# Editing a nanobody against a DUF2478 domain-containing protein

The target was a DUF2478 domain-containing protein from a Rhodospirillaceae bacterium.

Target sequence: MTDSTAMNENTPAWHAWMRPDQRTGYAVAAVASNGSGTTGLVLTEVARRLQAEGHRLAGVVQIEQDRDPDALCDMVLTVLPDGPRIDITQILGRHAQSCRLDQQALEDAVGFVDRSLDDRSQLLVINKFGKRESEGGGFRQTIARAVELDVPVLLGIGTEERHALEDYIGEDLVILPDDAGTILAWCHSCLEKH

Starting nanobody, numbered sequentially along the chain: QVQLQESGGGLVQAGGSLRLSCAASGRTFSIYAMGWFRQAPGKEREFVAAILLASGRTYDADSVKGRFAISRDNAKNTVYLQMNSLKPEDTAVYYCAASEKDYFSRNVERYDYWGQGTQVTVSS

The predicted pose of the binder on its target:
Amino acid sequence: MTDSTAMNENTPAWHAWMRPDQRTGYAVAAVASNGSGTTGLVLTEVARRLQAEGHRLAGVVQIEQDRDPDALCDMVLTVLPDGPRIDITQILGRHAQSCRLDQQALEDAVGFVDRSLDDRSQLLVINKFGKRESEGGGFRQTIARAVELDVPVLLGIGTEERHALEDYIGEDLVILPDDAGTILAWCHSCLEKH
Amino acid sequence: QVQLQESGGGLVQAGGSLRLSCAASGRTFSIYAMGWFRQAPGKEREFVAAILLASGRTYDADSVKGRFAISRDNAKNTVYLQMNSLKPEDTAVYYCAASEKDYFSRNVERYDYWGQGTQVTVSS
């Protein structure tokens, strides 16, 4: 509690700017999927724009490249800001006819993000809060750490995981449309706050 | 076209060490990643370790983490697998592999070039 002053009805306004009451509320936004699968690409474009503006990002985005239209499970993440691209699928079977999330590969990506995320990071971008995160794994602890560091968090979210994310973050979660302009405006508002 | 040549395999007692080498030749400037896979009799070929040639970043399978280390030479066309604290379970044919993909993968299907393999046998 060294940087916290007791908050009550009589606390001067200058304490509010040092410890804003909304830091958990404005710290996390989720981009709601419309079911078309475009949210990951929109987040990739947002991250590209913010990095071109000179902002220091952490996290993962999906690659923009359509590698193989016949592939059933071709998910490659780019680790921000300068990290590697990592295939997080596990191809199963002799003829590559089925696949699953590669948990080891996902944990590799989590490890790279965790090493780069610190209090100088300006935004954490996670391409998707998905089934692994709803079950307590994946990037879940990374998100919690970003909130603790007062680093804003921008997530993609699927239709099936929205209530789990709402339960995890609470009423301070901001829901954004799948629209790059609106998402960028939210990001810039976070980057400009004191 | 890229050719890969492994060396350094052999027989070693449990607890011992070996160092595998893989030299790449041909059109090597196109290679993004090099790594090692292994295949024990009757089992599927499995990922062991990889290194991204430009950045030097490394990846290890959980089964070998802390015991094996992948590295590369300054020319970035030879990679090494230092294998320490060897166990009988590490007995396999070890294959060098290279990928031109612009991403890292643990999937055998994502590697474009393969060596002929080198036998590693760990005795009790």

Every structure and binding effect described here was predicted, and none was measured.

## Candidate 1: F104L

Carrying F104L in CDR3, the nanobody was probably a stronger binder than the starting design. Leucine kept phenylalanine's backbone hydrogen bonds to R85 and D87 on a target strand, and added packing against target P84. Elsewhere, binder Y59 traded target F112 for I86, and binder R110 gained a hydrogen bond to target T89. The smaller side chain may have let the loop settle differently. This candidate became the baseline.

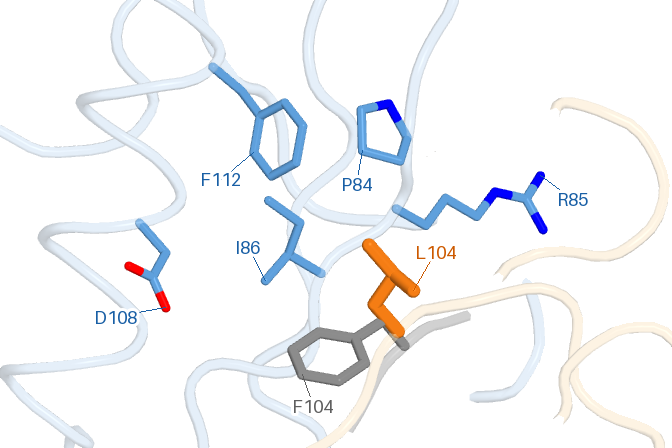
F104L beside target P84, R85, I86 and F112, with the old side chain in gray, the new one in orange and target residues in blue. Throughout, dashed lines are the polar contacts of just the one model drawn; the text goes by what most predictions agree on, which may be fewer bonds.

## Candidate 2: S105F

The interaction made by the S105F variant was predicted to lose a great deal of strength against the baseline. This CDR3 serine had rested against target D87 and hydrogen-bonded to it. The variant could not be placed reliably on the target, but a bulky ring with no hydroxyl seemed a poor partner for an aspartate. The edit was dropped.

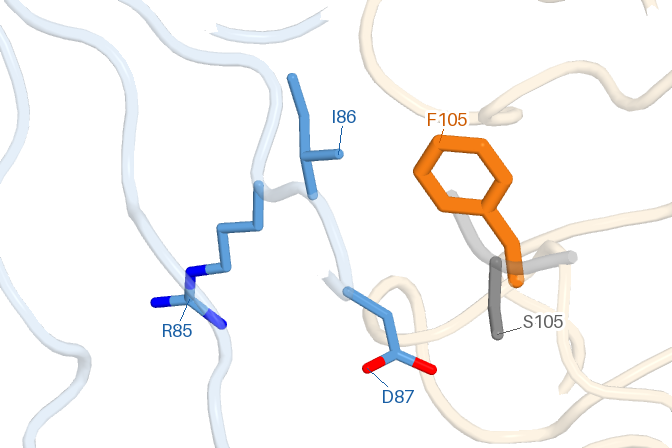
S105F laid onto the earlier design's pose, near target R85, I86 and D87.

## Candidate 3: R110F

The binder with R110F was a far weaker predicted hit than the baseline. From CDR3, the arginine had formed a salt bridge with target D87 and hydrogen bonds to target T89 and the C73 backbone. Phenylalanine, with neither a charge nor a side-chain donor, found no lasting contact in this polar patch. Arginine stayed.

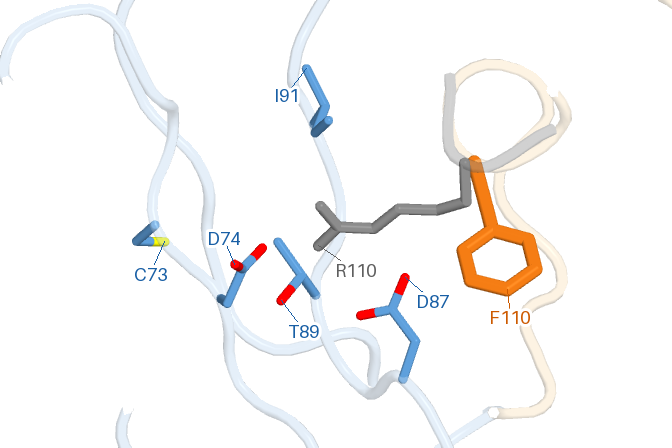
R110F among target C73, D87, T89 and I91.

## Candidate 4: R110N

Once R110N was made, the binder was expected to grip the target much more loosely than the baseline did. Asparagine still hydrogen-bonded to target D87, but the salt bridge and the links to target C73 and T89 were gone. Polarity alone apparently could not replace arginine's charge and reach, and the edit was discarded.

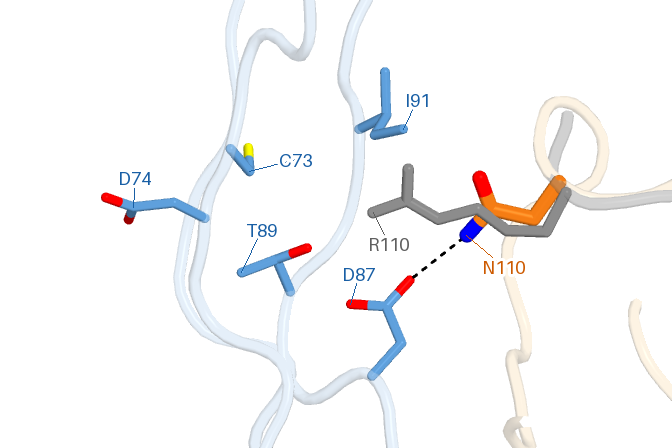
R110N with target C73, D74, D87 and T89.

## Candidate 5: S105D and E109D

Two edits were made to CDR3, S105D and E109D, and the computed outcome for binding was a steep decline. In the baseline, binder S105 hydrogen-bonded to target D87 and binder E109 leaned on target I91. The variant had no trustworthy bound structure. An aspartate beside target D87 could have caused repulsion, and shortening residue 109 could have cost packing, but the effects could not be separated. Neither edit was kept.

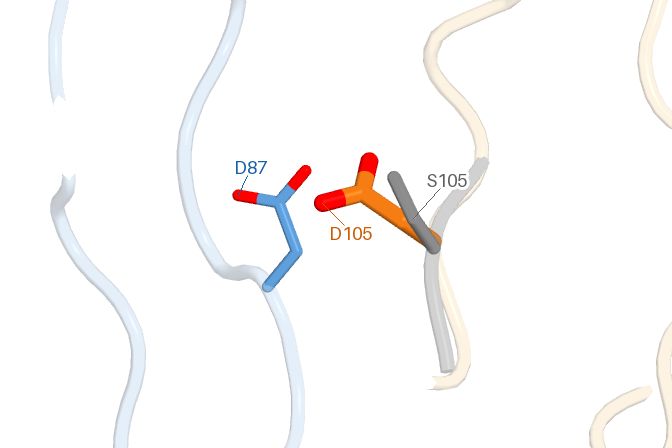
S105D laid onto the earlier design's pose, beside target D87.

## Candidate 6: R57Y

With R57Y in CDR2, predicted binding went up. Arginine had touched target P84 and hydrogen-bonded to the backbone of target G83. Tyrosine bonded to the target's D82 backbone instead and lay against its G83, P84 and F112. An aromatic ring plausibly suited this largely nonpolar surface, although binder D62 lost a hydrogen bond to target Q104. R57Y joined F104L in the baseline.

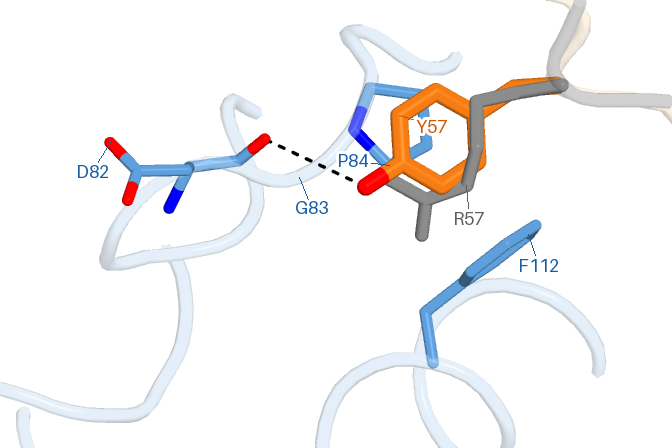
R57Y near target D82, G83, P84 and F112.

## Candidate 7: K101Y

Carrying K101Y, the nanobody probably bound about as well as the baseline. The CDR3 lysine had rested on D66 in a target loop, whereas tyrosine contacted target R67 and D68 and hydrogen-bonded to the latter. The exchange looked like an even trade, and lysine was retained.

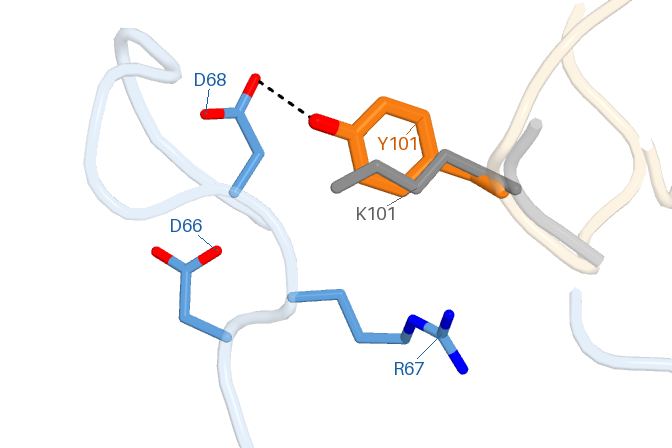
K101Y alongside target D66, R67 and D68.

## Candidate 8: S105G and R110S

The modelled interaction of the variant with S105G and R110S lost much of its strength against the baseline. Both original residues had made polar contacts with target D87, and their smaller replacements only grazed it. Binder N107 also lost its hydrogen bond to target D87 and its packing on target I91. The network around the aspartate seemed to unravel, though neither edit's share was clear. Both were dropped.

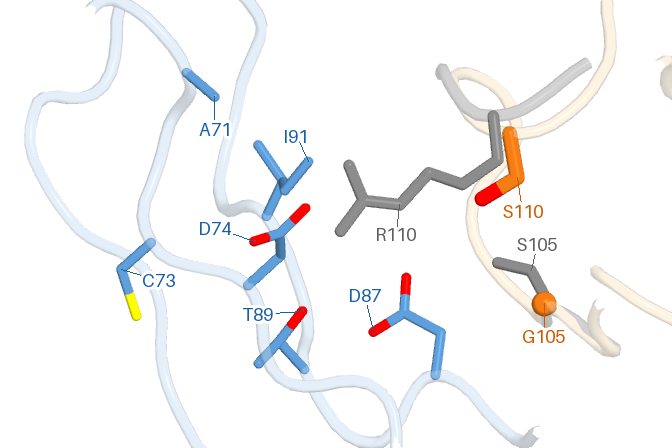
S105G and R110S around target C73, D87, T89 and I91.

## Candidate 9: R106Q

The binder with R106Q was predicted to be a hit comparable to the baseline. This CDR3 arginine had reached a target helix, touching Q104 and forming a salt bridge with D108. Glutamine instead hydrogen-bonded to target D102 and to the backbone at target D87 and T89, while binder K65 took up a salt bridge with target D108. These contacts may have made up for the lost ones. The baseline was unchanged.

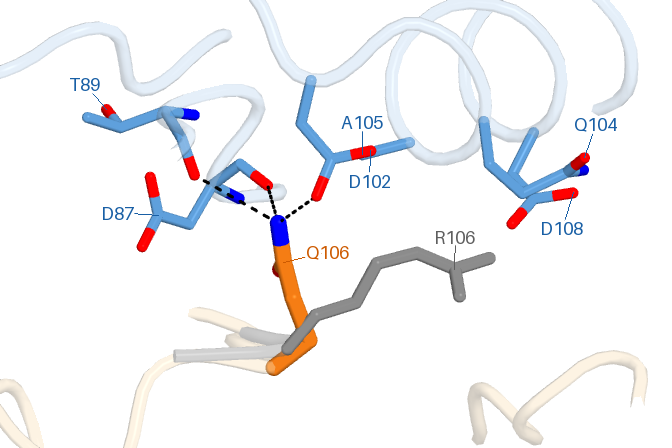
R106Q with target D87, T89, D102, Q104 and D108.

## Candidate 10: R106Q and N107R

Once R106Q and N107R were made, the binder was expected to hold the target far more loosely than the baseline did. In CDR3, N107 had hydrogen-bonded to target D87 and the T89 backbone. Arginine formed a salt bridge with target D87, but neither it nor binder R110 bonded to target T89, and binder E109 came off target I91. Binder Q106 made only glancing contacts.

Since R106Q alone had been neutral, N107R was the likelier cause, perhaps by crowding its neighbours. The pair was set aside.

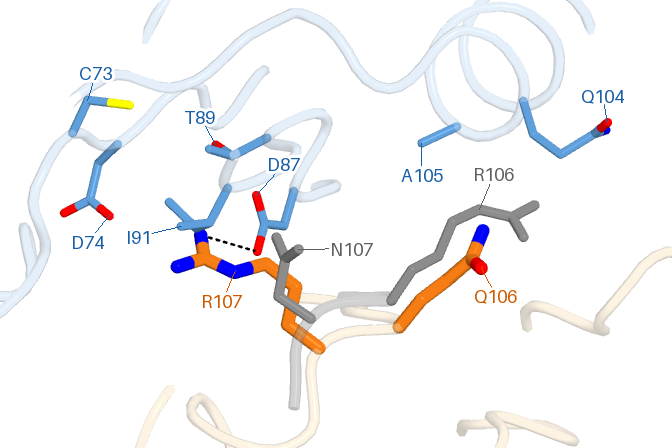
R106Q and N107R among target D87, T89, I91, Q104 and A105.

## Candidate 11: Y57E

The edit Y57E was made to the binder, and the predicted outcome for binding was a decline. Glutamate still touched target P84, but gave up tyrosine's packing on target G83 and F112 and its hydrogen bond to the D82 backbone. Adding negative charge near an already acidic surface may also have hurt. Tyrosine remained.

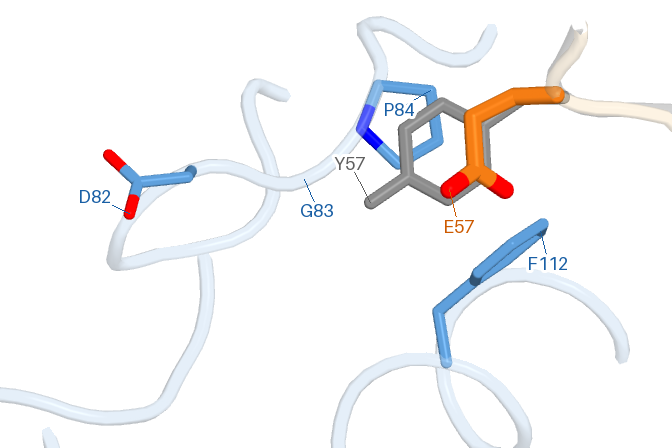
Y57E beside target D82, G83, P84 and F112.

## Candidate 12: R106I

With R106I, computed binding went down. Isoleucine lost arginine's contacts with target Q104 and D108 and merely brushed target T89 and D102. Binder K65 again paired with target D108, but isoleucine could not supply the hydrogen bonds that glutamine had. That contrast suggested a preference for a polar side chain here, and the edit was not kept.

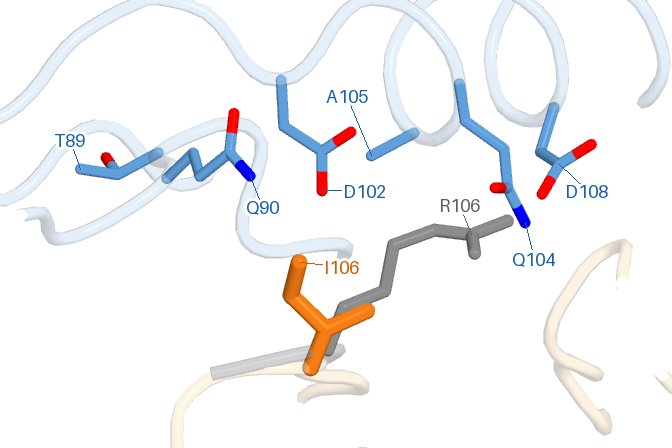
R106I near target T89, D102, Q104 and D108.

## Candidate 13: S105Y

Carrying S105Y, the nanobody was probably a much weaker binder than the baseline. Tyrosine lay against target D87 without making serine's hydrogen bond. Binder Y103 also lost contact with that aspartate, and binder R110 lost its bond to target T89. A hydroxyl at the end of a large ring was apparently no substitute for one close to the backbone. Serine stayed.

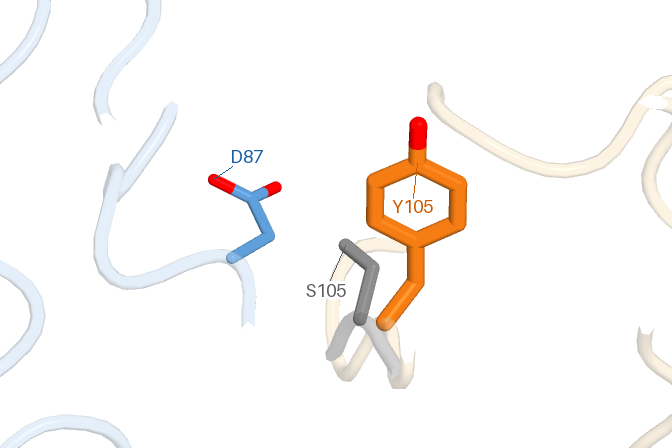
S105Y next to target D87.

## Candidate 14: A33T and L104F

The interaction made by the variant with A33T and L104F gained predicted strength over the baseline. Residue 33, in CDR1, had no consistent target contact as alanine or threonine. The restored F104 kept leucine's backbone bonds and contact with target P84, and also reached target I86 and F112. Binder Y59 gained a hydrogen bond to target D108, binder R106 moved its salt bridge from target D108 to target D102, and binder Y57 left target F112.

Phenylalanine had not packed this way in the starting design, where replacing it helped. Threonine may have influenced the loop indirectly, but neither edit was tried alone on this baseline, so the credit belonged to the pair. The new baseline carried T33, Y57 and F104.

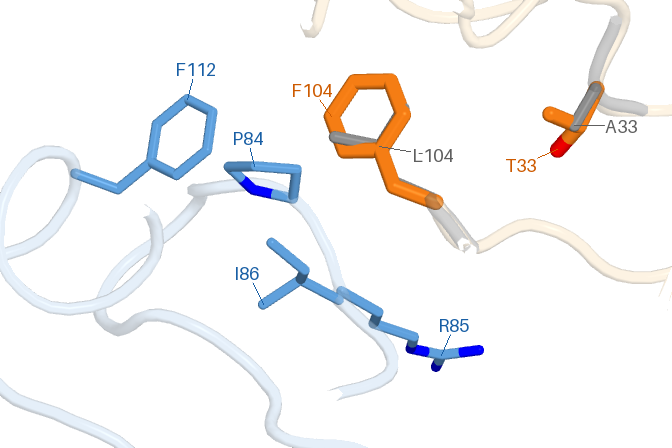
A33T and L104F, with target P84, R85, I86 and F112.

## Candidate 15: Y57N

The binder with Y57N was a predicted hit on a par with the new baseline. Tyrosine had been resting on target G83 and P84, while asparagine scarcely reached P84. The contacts did not explain why this cost so little, though the ring may have mattered less once binder F104 covered target F112. Tyrosine was retained.

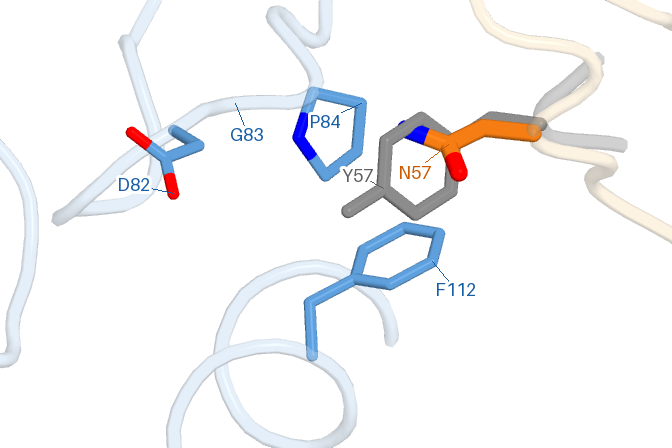
Y57N near target D82, G83, P84 and F112.

## Candidate 16: Y103K and R106G

Once Y103K and R106G were made in CDR3, the modelled grip on the target was far looser than the baseline's. Lysine kept tyrosine's packing on target V76 and R85 and added a salt bridge to target D74, but lost contact with target D87. Glycine gave up arginine's contacts with target D102, Q104 and A105, and may have made the loop more flexible. Either edit could have been responsible, and both were discarded.

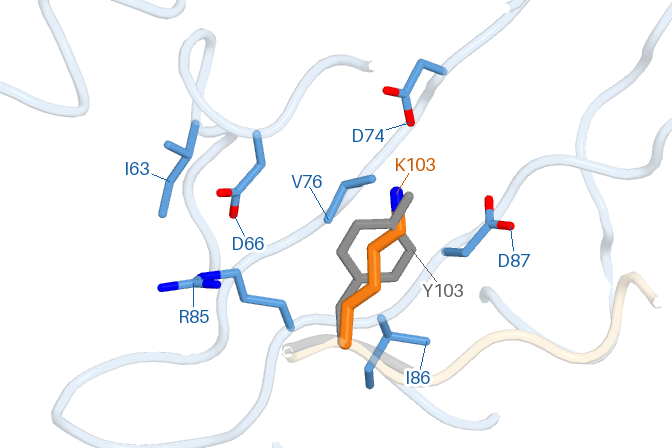
Y103K among target D74, V76, R85 and D87.

## Candidate 17: L52V

The edit L52V was made in CDR2, and the computed outcome for binding was a decline. Leucine had sat against target P84, while the shorter valine made no stable contact. Binder F104 also lost its packing on target P84 and F112, and new contacts from binder Y57 and Y59 to F112 apparently did not compensate. Leucine stayed.

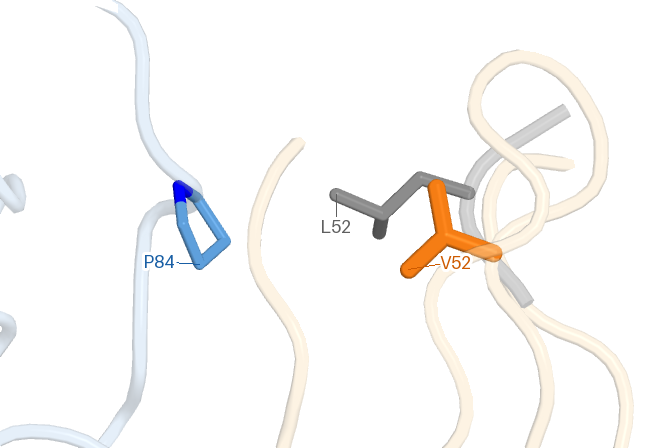
L52V beside target P84.

## Candidate 18: L52W

With L52W, predicted binding went down sharply. Despite its size, tryptophan also failed to keep leucine's contact with target P84, and binder F104 again came away from target F112. With both a smaller and a larger hydrophobic residue faring worse, this position seemed to depend on shape. The edit was dropped.

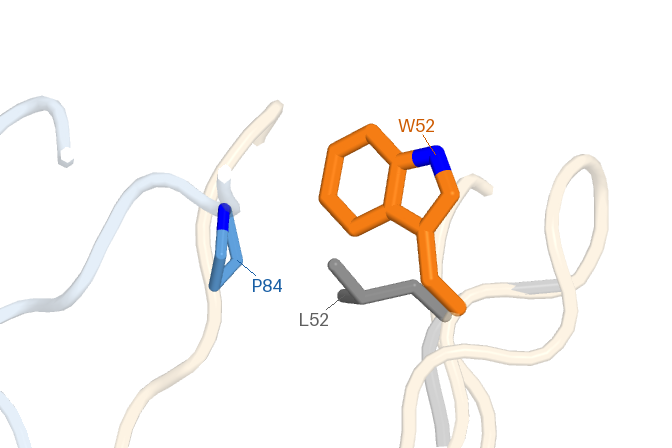
L52W beside target P84.

## The final design

The best design was candidate 14, predicted to bind far better than the starting nanobody and with a confidently modelled interface. It differed from the start by A33T and R57Y, since position 104 had returned to phenylalanine.

Final sequence: QVQLQESGGGLVQAGGSLRLSCAASGRTFSIYTMGWFRQAPGKEREFVAAILLASGYTYDADSVKGRFAISRDNAKNTVYLQMNSLKPEDTAVYYCAASEKDYFSRNVERYDYWGQGTQVTVSS

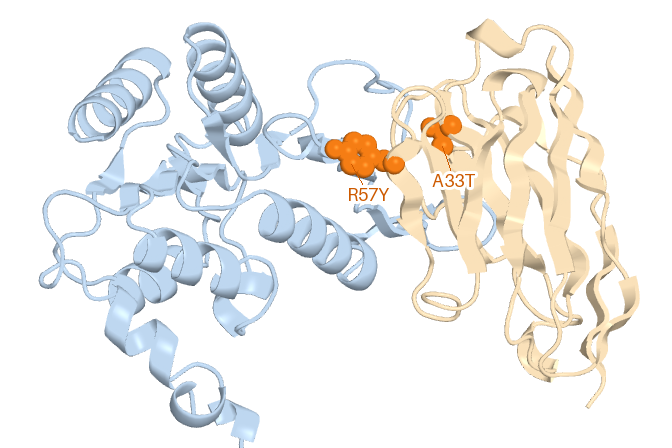
The whole final complex, with the target in pale blue, the binder in pale orange and the side chains that differ from the start as orange spheres.

## What this target wants from a binder

Above all, the predictions favored a closely fitted polar network around target D87, built from a small serine at binder position 105, asparagine at 107 and a long, positive arginine at 110. Every candidate that altered one of these fared far worse. Aromatic rings at 105 and uncharged replacements at 110 were the clearest things to avoid, because those edits were tried alone.

Next to that network, the predictions favored backbone pairing between binder residue 104 and target R85 and D87, with nonpolar packing over target P84, I86 and F112. Leucine did better at 104 in the starting background, while phenylalanine together with T33 did best overall. Binder position 52 preferred leucine to valine or tryptophan. Position 57 preferred tyrosine to either charged residue tried, and accepted asparagine in the final background.

Toward the target's acidic D102 and D108, the predictions favored arginine or glutamine over isoleucine at binder position 106. Binder Y59, Y103 and E109 also lined the interface, though none was edited alone. New salt bridges did not rescue candidates that lost established contacts, so the favored designs improved the nonpolar packing while leaving the network around target D87 intact.